# Tuning a minibinder against a lipocalin-like protein

Target, a lipocalin-like domain-containing protein from Xanthocytophaga: MKKNFYLFTLFVYVTFSSFKSDTTEQYLIRKWKFDAEATKKTIEKSFEAGSDPEADKFVKGMIDYFLNRLTGSTTEYQQGGILLTTLVDDQATKTIKGSWRIDKNTNELVLIENSTKKREERVKILSISNTRLELGIDGITKKGPLSIIYIATE

Starting design, a 92-residue minibinder: MREELREEDLEMLPGGIKYLKSQGFPPDEIDIFREAVLLMIEEENPEGILEKFAEKLADDDDEQADLLYMAIQYFYDRKVEEEEEEEEEEEQ

Here is the predicted structure of the unmutated complex.
Amino acid sequence: MKKNFYLFTLFVYVTFSSFKSDTTEQYLIRKWKFDAEATKKTIEKSFEAGSDPEADKFVKGMIDYFLNRLTGSTTEYQQGGILLTTLVDDQATKTIKGSWRIDKNTNELVLIENSTKKREERVKILSISNTRLELGIDGITKKGPLSIIYIATE
Amino acid sequence: MREELREEDLEMLPGGIKYLKSQGFPPDEIDIFREAVLLMIEEENPEGILEKFAEKLADDDDEQADLLYMAIQYFYDRKVEEEEEEEEEEEQ
């Protein structure tokens, strides 16, 4: 029964390799809806008021503005590195085509939000499943990344 | 209303500067923020100013450059929002 033994060993190898390299992208390749309430909740937990009320007002205003802009939006990651962001304004929707990839050296999600621009954005994938995506934005506070929460639409 | 816009700008500009200082930005980068904001107040093409600073910061692929751009973009977006409110009031 040498053939059966060899086939079993090969099956295990292929299964482990596929499971390891494909899982993050397999979850990511779907349409995500921005979760404004969950995101605001995580930011409130991580926000530390400074000693300066004017600085605190600016930061809170900046964060609230960007959260409001993302409310109702969706982000779709497609095979081939296509990124579709749909923003909702009062009476209009706008879909912006960009690109995405995962930098395997740093394990970061690299985004170009608008294909006409060259500026790359790097975010960390803090957690991902087939229902929930948590992205981390570093550098806004000294305490660590701010979490941006998305839920799968399907 | 320009006086109301200046009053809001006066509140947001010092707050932004103090925030960036608290995050460890050096004086020359804080000057970049101040310059962008003041140009947006004085110029009629704030979108062109935003693009200018996006290009200027494009070679700095780090977290501080991203935060600096976000702070500039926030001020730009507030300026556009206030101009839309003024247009709506004039139509009434």

The site combines a target helix bearing Phe58, Met62 and Tyr65 with two strand-and-loop stretches, Arg119 to Lys124 and Ile137 to Lys142. All structures and binding effects here are computed, not measured, and may be mistaken.

## 1. What follows from p.Gly15Met with p.Ala71Trp?

Predicted affinity falls. Binder Gly15 in helix 1 and Ala71 in helix 4 both graze target Phe58, and once they are enlarged the model cannot place the binder reliably. One or both may lack room for a bulky side chain.

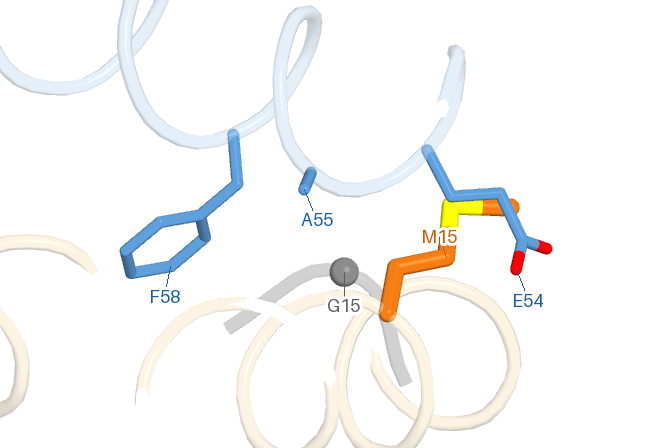
The p.Gly15Met mutation, overlaid on the earlier pose, with the old residue gray, the new one orange and target Glu54, Ala55 and Phe58 blue. Each close-up shows one of several predicted models, with close polar atoms joined by dashes; some don't hold up in repeat predictions, and the text doesn't count them.

## 2. How do p.Gly16Asn and p.Asp60Asn fare?

They are predicted to be severely damaging. Binder Gly16 in helix 1 lightly touches target Phe58, while the binder's loop residue Asp60 has no lasting partner. The variant yields no dependable binding arrangement. Crowding near Phe58 is plausible, although neither mutation is tested alone.

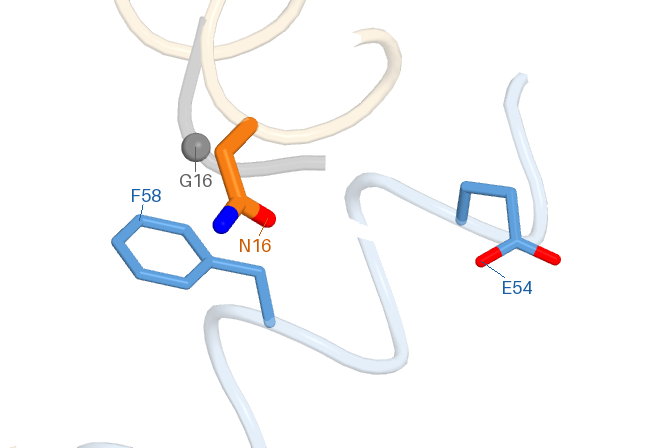
The p.Gly16Asn mutation beside target Glu54 and Phe58.

## 3. What does p.Ala54Leu do?

It is predicted to be tolerated, with little change, so the starting design stays. Neither alanine nor leucine at this position in binder helix 3 makes steady contact with the target.

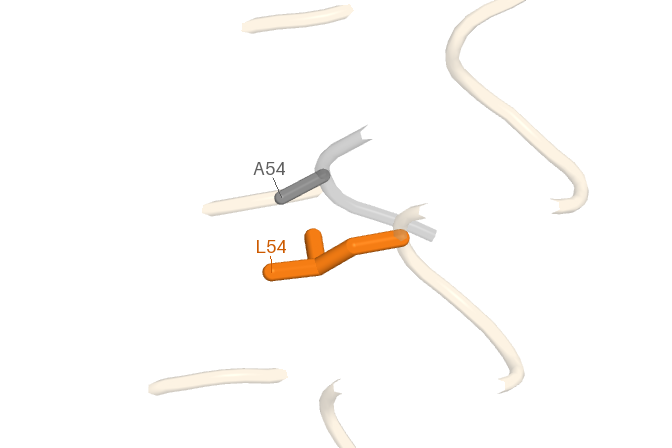
The p.Ala54Leu mutation, with no target residue near enough to draw.

## 4. What is the effect of p.Tyr19Gln?

The predicted effect is negative. In binder helix 1, Tyr19 rests against target Ala55, Phe58 and Val59 and hydrogen-bonds to the Ile140 backbone. With glutamine, the binder's placement becomes uncertain, probably because a polar amide covers this hydrophobic patch less well than a ring.

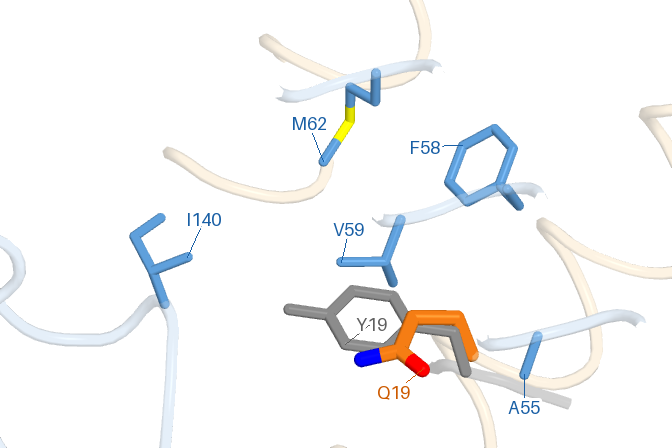
The p.Tyr19Gln mutation among target Ala55, Phe58, Val59, Met62 and Ile140.

## 5. What comes of p.Asp66Gln with p.Glu83Met?

Predicted affinity rises, and this becomes the best design so far. In binder helix 4, position 66 trades a salt bridge with target Arg119 for a hydrogen bond to Glu121 and contact with Gly139. A neutral amide may suit this partly acidic surface better. Binder position 83 stays clear of the target before and after, but its contribution cannot be excluded.

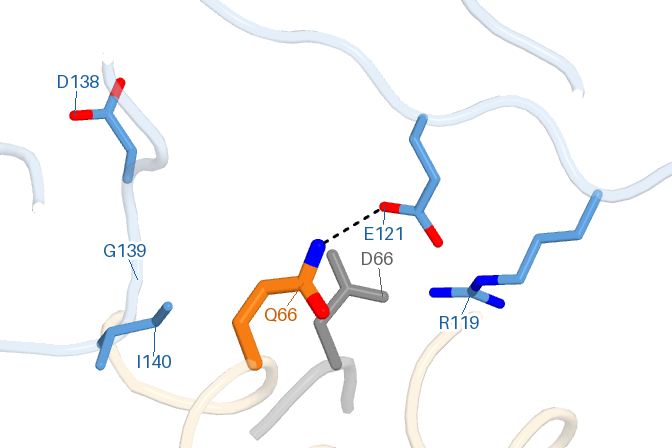
The p.Asp66Gln mutation near target Arg119, Glu121 and Asp138 to Ile140.

## 6. How do p.Leu57Phe, p.Leu67Tyr and p.Arg78Asn fare?

The combination is computed to be unfavorable. In binder helix 4, Tyr67 still meets target Ile140 and reaches Met62, but lacks Leu67's backbone hydrogen bond to target Gly139. The shorter Asn78 gives up arginine's contact with target Tyr65. Either loss could matter, while binder position 57 in helix 3 has no steady partner in either form.

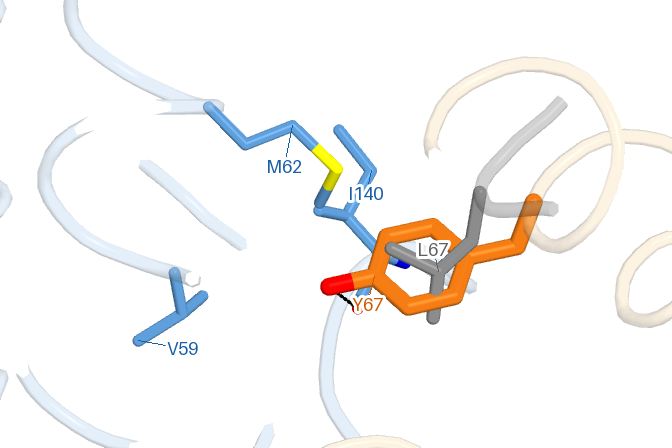
The p.Leu67Tyr mutation near target Val59, Met62 and Ile140, with the old binder overlaid on the new pose.

## 7. What does p.Gln23Arg do?

It is predicted to be advantageous and is carried forward. In binder helix 1, Gln23 makes a backbone hydrogen bond with target Lys142. Arg23 instead lies against that lysine and hydrogen-bonds to the target's Gly139 backbone. Elsewhere, binder Leu57 and Asp60 gain backbone hydrogen bonds to target Arg119. These gains apparently outweigh the neighboring positive charges and some lost packing.

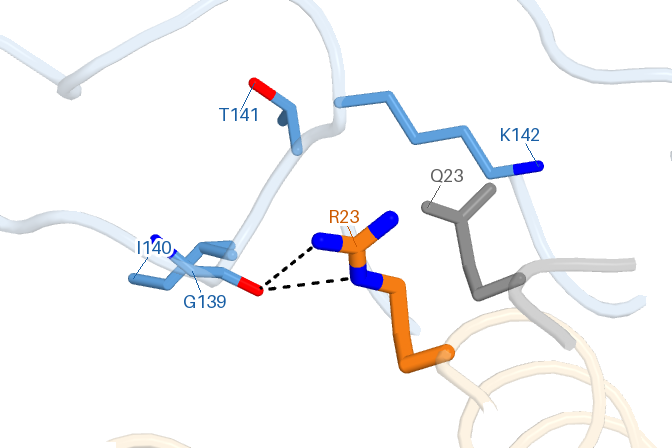
The p.Gln23Arg mutation beside target Gly139 to Lys142.

## 8. What follows from p.Met12Asp, p.Arg23Asp and p.Glu63Tyr?

Predicted affinity falls sharply. Beforehand, binder Met12 in helix 1 brushes target Phe58, while binder Arg23 and Glu63, the latter in helix 4, hydrogen-bond to the target's Gly139 backbone. Afterward, no reliable complex emerges. Aspartate is a poor partner for a hydrophobic ring and cannot donate arginine's hydrogen bonds, but any of the three mutations could be responsible.

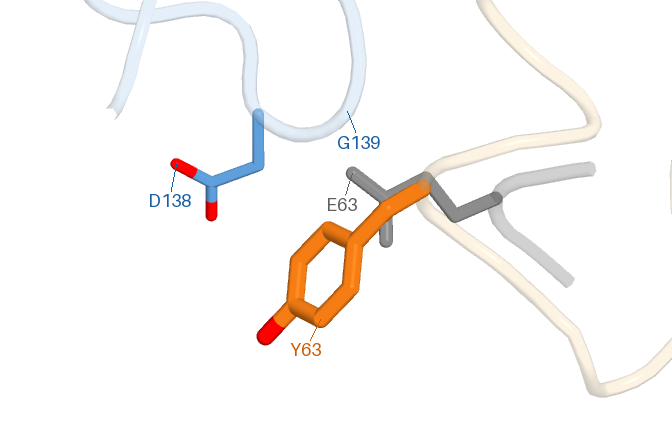
The p.Glu63Tyr mutation beside target Asp138 and Gly139.

## 9. What comes of p.Met12Ile, p.Tyr19Phe and p.Glu63Lys?

This variant is more likely to bind, by the model, and becomes the best design so far. Binder Ile12 settles against target Phe58, which methionine only brushes. Binder Phe19 loses tyrosine's hydrogen bond but keeps its hydrophobic contacts and adds target Met62. Together with the glutamine result, this suggests that the ring matters more than the hydroxyl. Binder Lys63 turns a like-charge pairing with target Asp138 into a salt bridge, despite sitting near target Lys124. The credit belongs to the set.

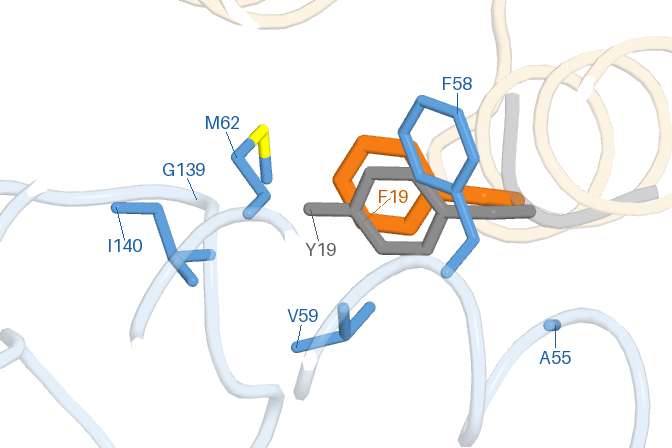
The p.Tyr19Phe mutation among target Ala55, Phe58, Val59, Met62, Gly139 and Ile140.

## 10. How do p.Met70Phe, p.Ala71Val and p.Glu81Lys fare?

They are computed to be strongly unfavorable. All lie in binder helix 4. Phe70 adds target Met62 and Phe66 to its Ile140 contact, and Val71 stays against target Phe58, but binder Phe19, Phe33 and Leu67 each lose packing. The added bulk may displace them. Lys81 also forfeits glutamate's hydrogen bond to target Tyr65 and scarcely reaches that residue.

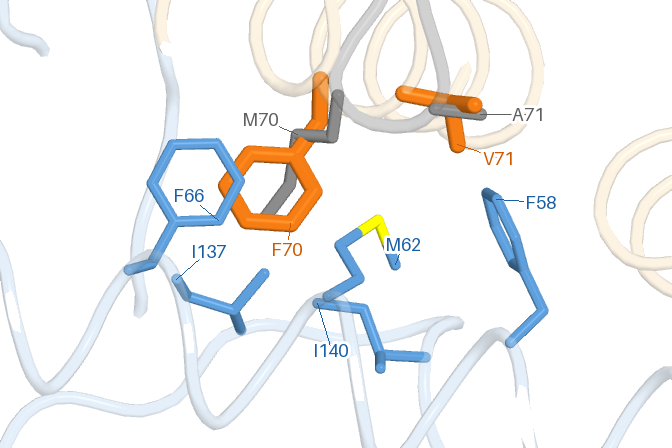
The p.Met70Phe and p.Ala71Val mutations near target Phe58, Met62, Phe66, Ile137 and Ile140.

## 11. What do p.Arg23Gln, p.Asp61Glu and p.Lys63Val do?

The predicted effect is strongly negative. Binder Gln23 lacks arginine's hydrogen bonds to the backbone of target Gly139 and Ile140. Binder Val63 touches those residues but cannot keep the salt bridge to target Asp138. The binder's loop position 61 remains peripheral, brushing target Arg119 instead of Arg122. The whole binder shifts, perhaps because two polar anchors disappear together.

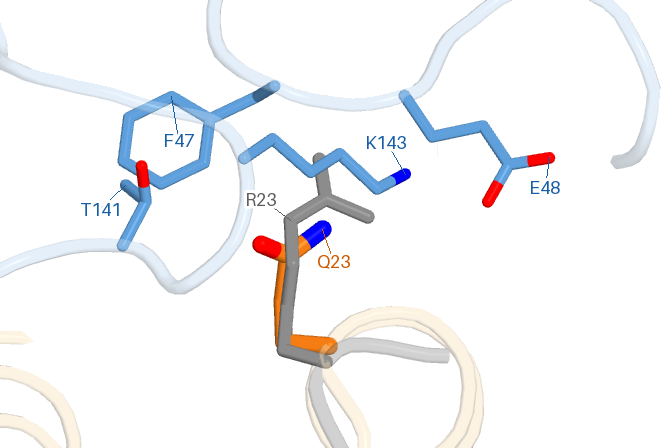
The p.Arg23Gln mutation near target Phe47, Glu48, Thr141 and Lys143, with the old binder overlaid on the new pose.

## 12. What follows from p.Ala54Leu with p.Arg78Gln?

By the model, this variant is less likely to bind. Binder Leu54 loses alanine's faint contact with target Arg119. Binder Gln78 loses arginine's packing against target Tyr65, and binder Asp77 and Glu81 release target Arg69 and Tyr65, respectively. Since p.Ala54Leu alone is tolerated in the starting design, shortening position 78 seems the likelier cause.

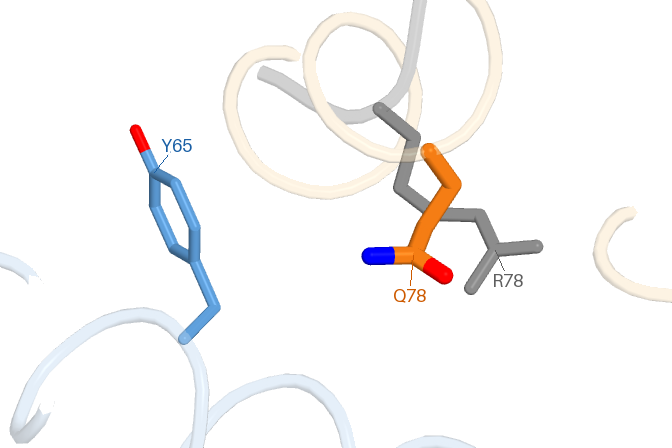
The p.Arg78Gln mutation beside target Tyr65.

## 13. What comes of p.Leu50Arg with p.Ala54Leu?

The pair is predicted to be very damaging. In binder helix 3, position 50 has no steady target partner before or after, and position 54 loses only its glancing contact with target Arg119. These contacts do not explain the drop. A charge replacing leucine might disturb the binder's own packing.

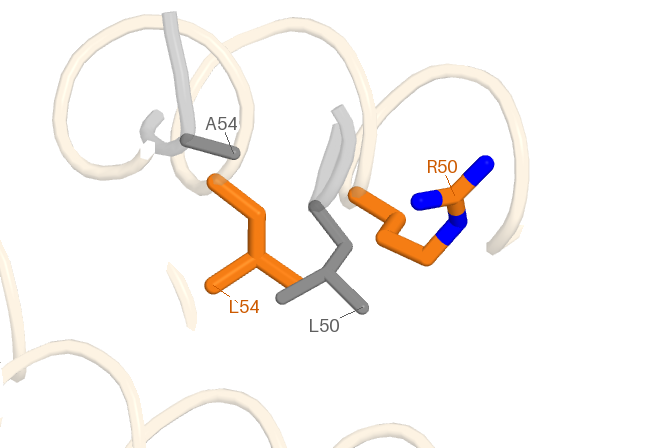
The p.Ala54Leu and p.Leu50Arg mutations, with no target residue near enough to draw.

## 14. How do p.Phe33Met and p.Ala58Arg fare?

Predicted affinity falls steeply. Phe33 in binder helix 2 leans on target Phe58. Methionine loses that contact, and binder Ile12 also leaves the ring. Binder Arg58 in helix 3, like alanine, only skims target Arg119. Poorer hydrophobic cover of target Phe58 is a plausible cause, though the mutations are not separated.

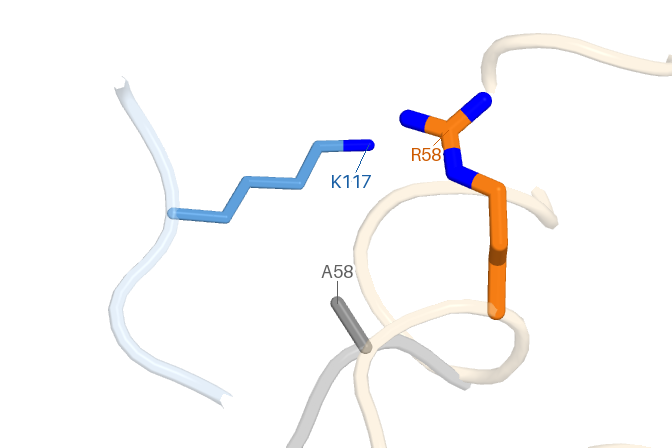
The p.Ala58Arg mutation near target Lys117, with the old binder overlaid on the new pose.

## 15. What is the effect of p.Ala58Pro?

It is computed to be unfavorable. Binder Pro58 replaces a light touch on target Arg119 with a backbone hydrogen bond, and binder Asp60 gains a salt bridge there. However, binder Leu67 loses target Ile140, and binder Asp77 loses its salt bridge to target Arg69. Proline may distort helix 3 at a cost exceeding the local gains.

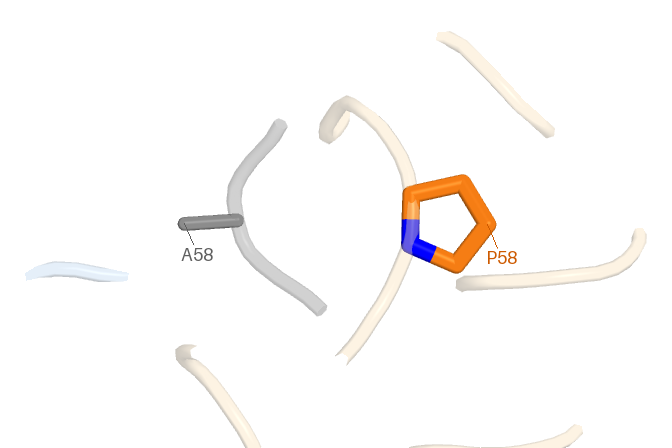
The p.Ala58Pro mutation, with the old binder overlaid on the new pose and no target residue near enough to draw.

## Which design comes out best?

Variant 9 does, with predicted binding far better than the starting design's. It carries p.Met12Ile, p.Tyr19Phe, p.Gln23Arg, p.Glu63Lys, p.Asp66Gln and p.Glu83Met.

Final sequence: MREELREEDLEILPGGIKFLKSRGFPPDEIDIFREAVLLMIEEENPEGILEKFAEKLADDDDKQAQLLYMAIQYFYDRKVEEMEEEEEEEEQ

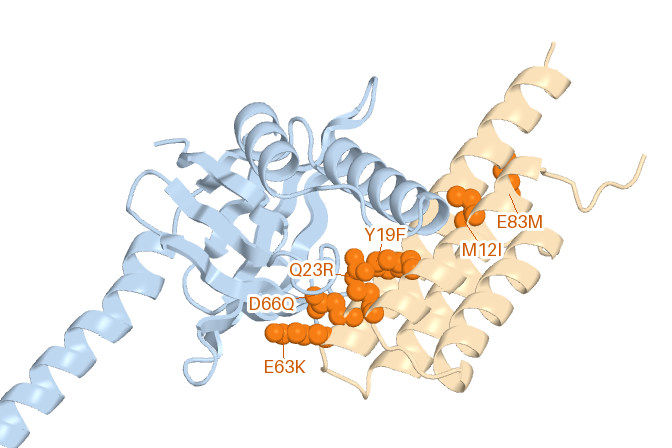
The final complex, with the target pale blue, the binder pale orange and side chains that differ from the start as orange spheres.

## What does this target want from a binder?

The predictions favor hydrophobic cover around target Phe58, supplied by binder Ile12, a small Ala71 and aromatic rings at 19, 33 and 74. Nearby, binder Glu11 pairs with target Lys57, and binder Lys18 with target Asp52 and Glu54. Binder Asp77, a long Arg78 and Glu81 gather around target Tyr65.

Along the target's loops, the favored binder has Arg23 donating hydrogen bonds to the backbone, Lys63 facing target Asp138, a neutral Gln66 beside target Glu121, and hydrophobic Leu67 and Met70 against target Ile140.

The predictions argue against glutamine at binder position 19 and proline at 58. Less certainly, because the mutations come in combinations, they discourage bulk at 15, 16, 70 and 71, charge at 12 and 50, shorter side chains at 23 and 78, and loss of the ring at 33.